The binder, a nanobody, covered a mostly helical face of a bacterial DUF1499 domain-containing protein. This surface mixed exposed hydrophobic side chains with polar and charged ones, and took in neighbouring loops and a stretch near the C-terminus. All structures here were computed, and every statement about binding is a prediction drawn from a modelled interface, not a measurement.

Target sequence: MSPVPTKLGVFFGYFKPCPDTPNCVSSQATRAGQKIDPISFAGVDRAIAYQVLSEVIAEMPRAEVLVSRIDYIHVEFRSFVFGFLDDTEFALNDTAGRIEVRSASRLGKGDGGTNRKRVEEIRTKFNAKINDLLKR

Starting nanobody: QVQLQESGGGLVQAGGSLRLSCAASGSISDDISVTWYRQAPGKQREWVATMFNNGLITYASSVEGRFTLSRDNAKNTVYLQMNSLKPEDTAVYYCNLVEEDDVYWGQGTQVTVSS

Here is the predicted structure of the unmutated complex.
């Protein structure tokens, strides 16, 4: 089992940059192959967004939360096929109403699109829960 | 500093009921969200139910209709009423409280449902 990478977290508003490999996506990346949209919670209180995100993470398979704060969540995901570990980080920006995201594999260079697919699954579930909550 | 204490767990026969309590020590505002999670041995933590800081309450599909969240503000306590319990509800139940800029967890209370 791979150790948790050093220097994960948010420093001066930024995640650790993606390395020059296709197994990392970040909402703060500039390279098209690594860029992914942040998750929007505009018009929703950050505490609600935090809780909905936490519920979604608890519904995702093979997830272990390593850090959970109102403004930052770090989740370790285990890949089903190969058992590789991925780190997904969320930074909840209250002012902008968005969650910046970075998802990267600890080892190797490729991930078969796993990090991107996982973030998109989280976005879909997050949006569904937010939409259901707003209809009530 | 807020500390959370869960209580009300125990051994119960399938079909039975339990009421869990999550009591907060110290001063807390009314503007809080309270969530129950549960974790069975060797399994990942699972979301159960949330009372959001705007008063809305949501439940996981596996417990909806059987579990009910409520709050007693005078006692700084949130309750999870669990009816029609099933063996698959067996887990340690954890209370999570979110207050503006802080997140708190309890130590958990064991619920065991025998068939």
């Amino acid at each position: 089992m791979s150790p948790v990478p050093t220097k994960l977290g948010v420093f001066f508003g930024y995640f650790k940059p993606c390395p020059d490999t296709p197994n990392c996506v970040s909402s703060q990346a500039t390279r098209a192959g690594q860029k992914i949209d942040p998750i929007s919670f505009a018009g929703v209180d950050r505490a609600i967004a935090y809780q909905v995100l936490s519920e979604v993470i608890a519904e995702m398979p093979r997830a272990e939360v390593l850090v959970s704060r109102i403004d930052y969540i770090h989740v370790e995901f285990r890949s089903f096929v190969f058992g590789f570990l991925d780190d997904t980080e969320f930074a909840l920006n209250d002012t902008a109403g968005r969650i910046e995201v970075r998802s990267a594999s600890r080892l190797g260079k490729g991930d078969g699109g796993t990090n991107r697919k996982r973030v998109e699954e989280i976005r879909t579930k997050f949006n569904a829960k937010i939409n259901d909550l707003l209809k009530r | 500093q807020v500390q959370l204490q869960e209580s009300g767990g125990g051994l119960v026969q399938a079909g039975g009921s339990l009421r869990l309590s999550c009591a907060a020590s110290g001063s807390i505002s009314d503007d809080i969200s309270v969530t129950w999670y549960r974790q069975a041995p060797g399994k990942q933590r699972e979301w159960v139910a949330t009372m959001f800081n705007n008063g809305l309450i949501t439940y996981a599909s596996s417990v909806e209709g059987r579990f009910t969240l409520s709050r007693d503000n005078a006692k700084n306590t949130v309750y999870l009423q669990m009816n029609s319990l099933k063996p698959e509800d067996t887990a340690v139940y954890y209370c999570n409280l979110v207050e503006e800029d802080d997140v708190y967890w309890g130590q958990g209370t064991q619920v065991t449902v025998s068939s």

Residues are numbered sequentially along each chain, not by an antibody scheme, and belong to the binder unless marked as the target's. Each mutant was built on the running best, initially the starting nanobody, and compared with it.

The first mutant combined T50->H in CDR2 with N96->Y in CDR3, and its predicted affinity was far lower. T50 had packed against target Q51 and hydrogen-bonded to target E55, while N96 had only grazed target Q51. The mutant could not be placed reliably on the target. Either ring may have crowded this polar spot, and the pair was dropped.

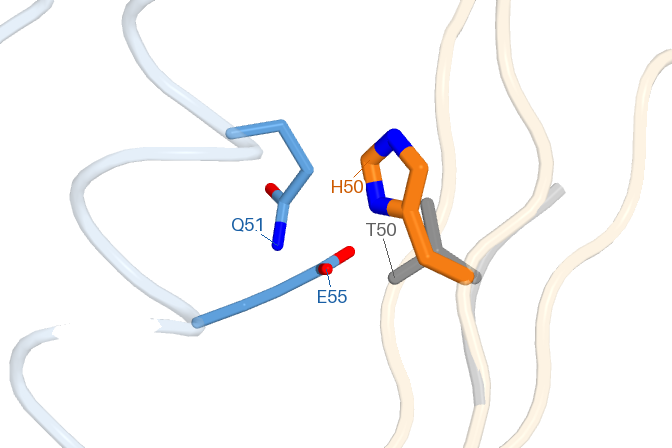
T50->H overlaid on the earlier pose near target Q51 and E55, with the old side chain gray, the new one orange and target residues blue. These views use one predicted model apiece and draw its polar contacts as dashes; the text follows the consensus of the predictions, so the two can differ.

T58->Y, in CDR2, was predicted to weaken binding greatly. The threonine had lain at the rim, in marginal contact with target E55, L133 and R136, and with tyrosine no dependable pose emerged. So little contact hardly explains so large a loss, though the threonine may have helped hold CDR2 in shape.

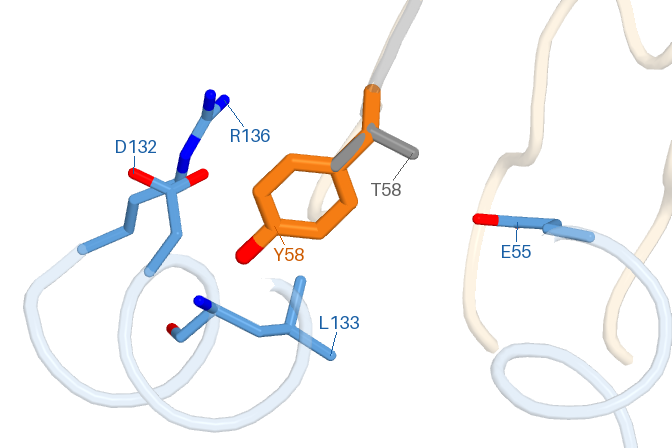
T58->Y overlaid on the earlier pose, with target E55, L133 and R136.

With L56->W in CDR2 and V103->Y in CDR3, the nanobody was expected to be a much weaker binder. L56 had rested on target L133 and R136, and V103 on target Y50. The mutant's placement was uncertain. Aromatic rings can extend such packing where there is room, but one or both may have been too bulky here.

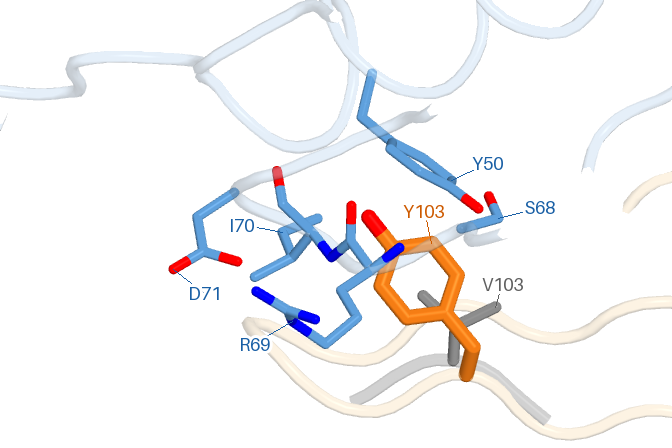
V103->Y overlaid on the earlier pose, near target Y50 and I70.

The pairing of T58->D with N96->Y underperformed badly in silico. Both original residues had only brushed the target, and the mutant had no convincing pose. Aspartate could in principle pair with target R136, but it could also repel target E55. Since N96->Y had appeared in an earlier losing pair, the aspartate's share was unclear.

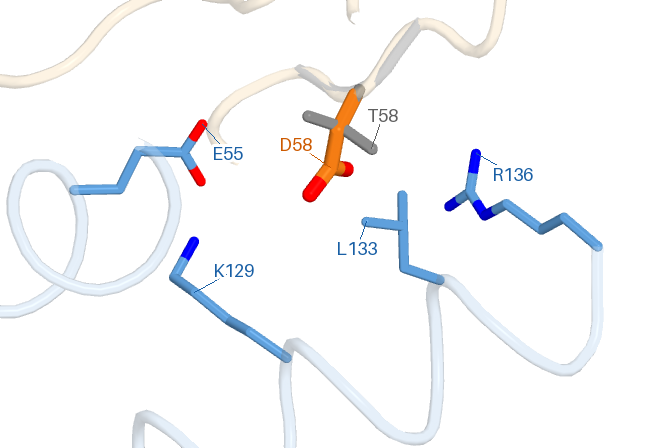
T58->D overlaid on the earlier pose, with target E55, K129, L133 and R136.

N53->Q, in CDR2, left predicted affinity about the same. The longer amide still packed on target I48 but gave up the hydrogen bond to target D45, while T50 gained one to target Q51. Either these changes offset each other or the lost bond mattered little. The starting nanobody remained the running best.

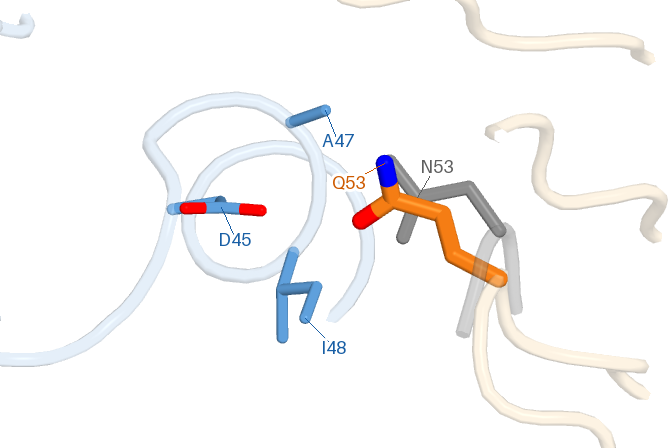
N53->Q beside target D45, A47 and I48.

A mutant carrying N54->W in CDR2 and V98->W in CDR3 was far less likely to bind, by the model. N54 had just reached target I48, whereas V98 had sat against target A47 and Y50. No reliable complex was obtained. Tryptophan may have overfilled the valine's place against the helix, although the other mutation could also have contributed.

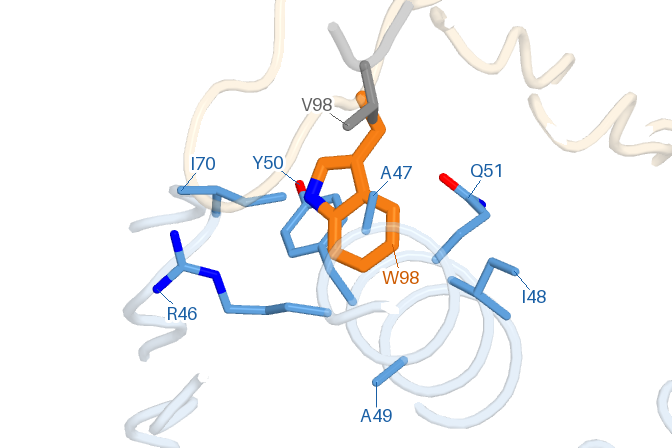
V98->W overlaid on the earlier pose, with target A47, Y50 and Q51 among the surrounding residues.

For F52->L with N54->G, both in CDR2, predicted affinity fell sharply. The F52 ring had spread across target I48, Q51, V52 and L133, and the mutant did not settle into a trustworthy pose. Leucine is hydrophobic too, but offers no broad, flat face to such a patch. Glycine may also have loosened the loop.

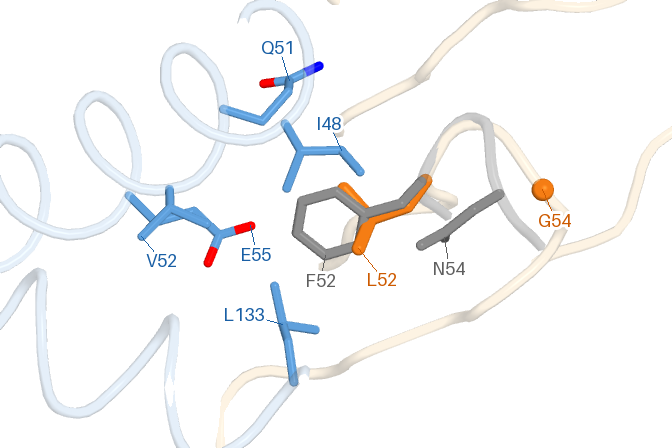
F52->L and N54->G, with target I48, Q51, V52, E55 and L133.

E100->P and V103->P, together in CDR3, were predicted to weaken binding severely. E100 had skimmed target I70 and V103 had packed on target Y50, but the mutant's position was unresolved. Proline restricts the backbone and lacks an amide hydrogen, so these mutations may have distorted the loop that also presented D101 to target R46.

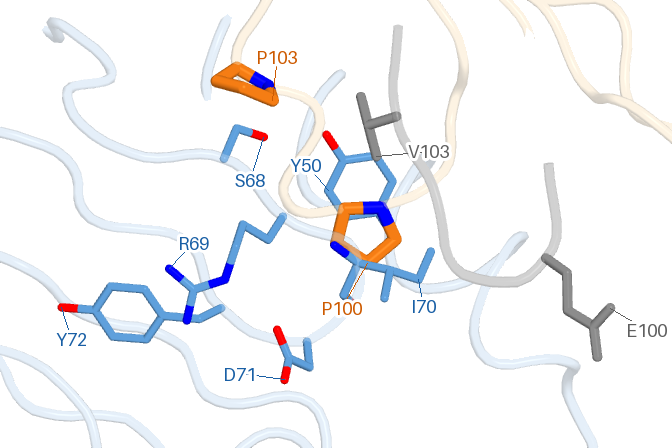
E100->P and V103->P overlaid on the earlier pose, near target Y50 and I70.

Combining T35->W in CDR1 with L56->F gave what was expected to be a far weaker binder. T35 had packed on and hydrogen-bonded to target Q51, and L56 had covered target L133 and R136. Again the model found no secure placement. Tryptophan removed the hydroxyl and added much bulk against the helix, a plausible cause that could not be separated from the phenylalanine.

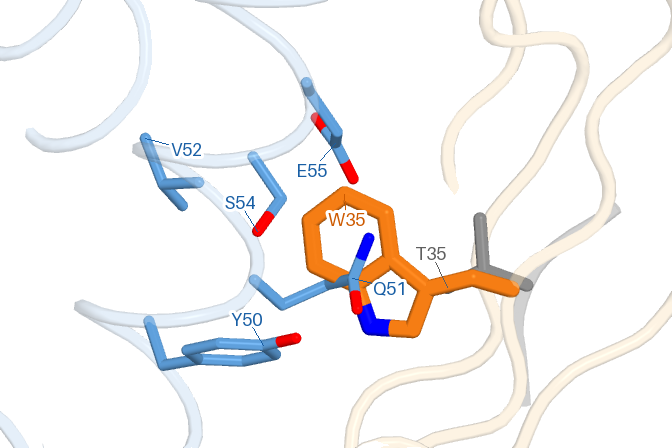
T35->W overlaid on the earlier pose, near target Q51, S54 and E55.

F52->I with D101->L in CDR3 underperformed by a wide margin in silico. The pair removed both the ring on the patch around target I48 and V52 and the carboxylate that had formed a salt bridge with target R46. No credible pose remained, and either loss might have been enough.

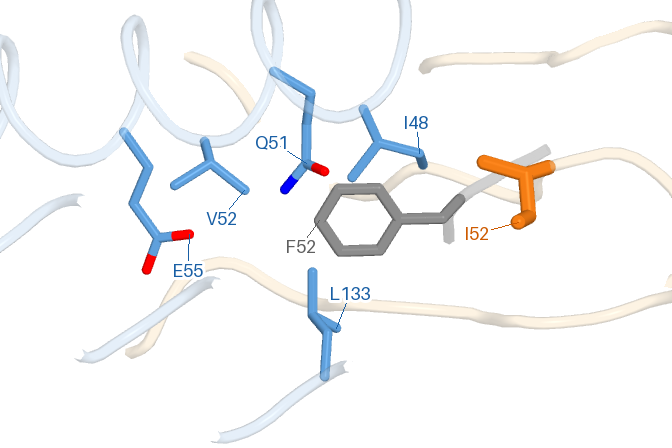
F52->I, with target I48, Q51, V52, E55 and L133.

E99->D, in CDR3, was predicted to strengthen binding. Neither residue made steady contact with the target, but D101 now packed on target I70, while T50 lost its packing on target Q51. The shorter side chain may have shifted CDR3 favorably, though the contacts gave no direct explanation. This mutant became the running best.

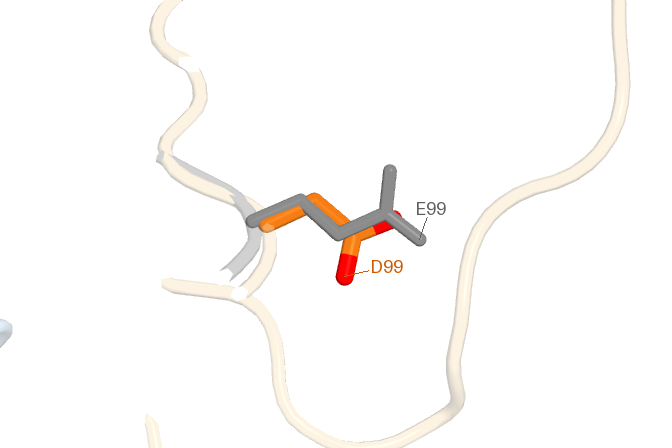
E99->D, with no target residue close enough to be drawn.

On that background, T35->S with L56->E made binding much less likely, by the model. T35 had hydrogen-bonded to target Q51 and L56 had packed on target L133 and R136. The mutant could not be positioned with confidence. Serine kept a hydroxyl but lacked threonine's methyl group, and glutamate brought charge to a hydrophobic contact, so both were possible causes. Neither was kept.

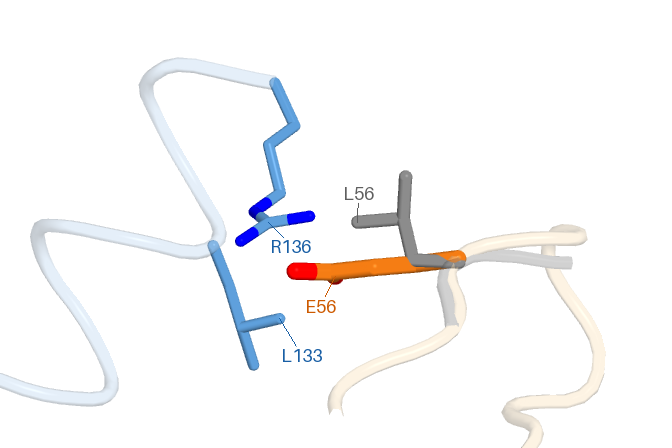
L56->E overlaid on the earlier pose, with target L133 and R136.

Predicted affinity was higher with S33->L in CDR1 and F52->Y. Where serine had hardly reached target Q51, leucine packed on it and on target A47. Tyrosine retained the phenylalanine's packing and added a hydrogen bond to target E55. Elsewhere, T50 packed on and hydrogen-bonded to target Q51, while hydrogen bonds from N53 to target D45 and from the I57 backbone to target R136 were lost. Both new side chains plausibly helped, though neither was tested alone, and both joined D99 in the running best.

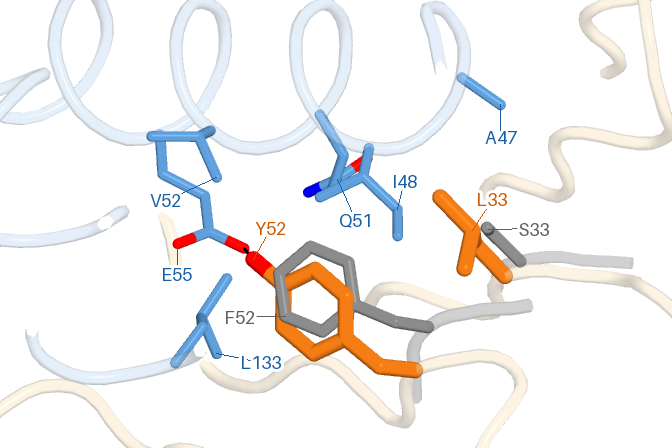
S33->L and F52->Y, with target A47, I48, Q51, V52, E55 and L133.

D30->S, in CDR1, performed about as well in silico as the running best. Neither side chain held a steady contact with the target, so the charge there seemed unimportant. Framework residue Y37 lost its packing on target A58 at no evident cost. The mutation was not carried forward.

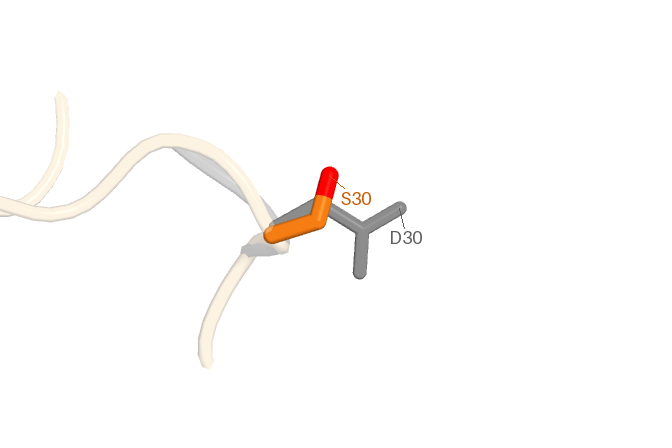
D30->S, with no target residue close enough to be drawn.

The mutant with L56->V and E100->K was expected to be a stronger binder. Valine packed on target L133 and R136 as leucine had, and lysine, like glutamate, lay only at the fringe of target A47 and I70. These unchanged contacts did not explain the gain. A more compact residue at 56 or a less acidic CDR3 may have helped, and both mutations were kept.

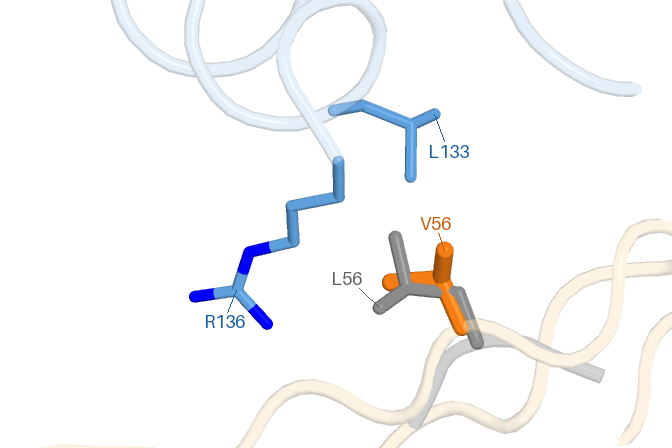
L56->V against target L133 and R136.

That mutant was the overall best, carrying S33->L, F52->Y, L56->V, E99->D and E100->K. Its modelled interface was confident, and its predicted affinity was far higher than the starting nanobody's.

Final nanobody: QVQLQESGGGLVQAGGSLRLSCAASGSISDDILVTWYRQAPGKQREWVATMYNNGVITYASSVEGRFTLSRDNAKNTVYLQMNSLKPEDTAVYYCNLVDKDDVYWGQGTQVTVSS

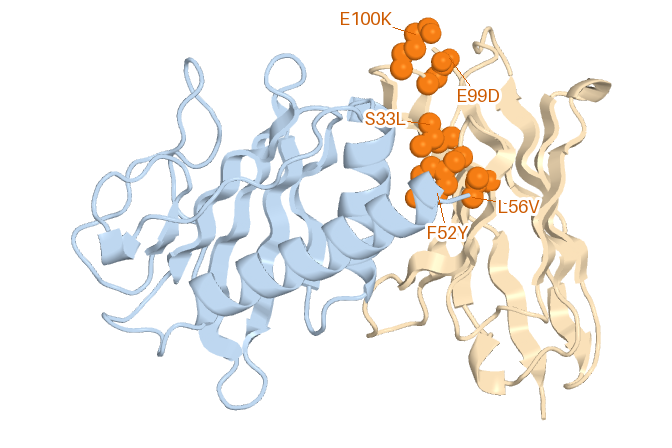
The final complex, with the target pale blue, the binder pale orange and side chains that differ from the start as orange spheres.

Overall, the predictions favored a close fit around target Q51 and E55, with small polar threonines at binder positions 35 and 50 and hydrogen bonds from framework Y37 and W47. Framework Q44 bonded to the target backbone at A58, M60, R62 and A63, although no framework position was varied. The patch of target I48, V52 and L133 appeared to want an aromatic ring at 52, with tyrosine also reaching target E55. Aliphatic side chains suited the remaining packing sites: leucine at 33 over target A47 and I48, valine or leucine at 56 on target L133 and R136, and valines at 98 and 103 on target Y50. An aspartate at 101 complemented target R46, and aspartate was preferred to glutamate at 99.

The predictions argued against replacing T58 with tyrosine. Less certainly, because the mutations came in pairs, they disfavored large rings at 35, 50, 54, 56, 96, 98 and 103, aliphatic residues at 52, an acid at 56 or 58, loss of the charge at 101, and prolines in CDR3.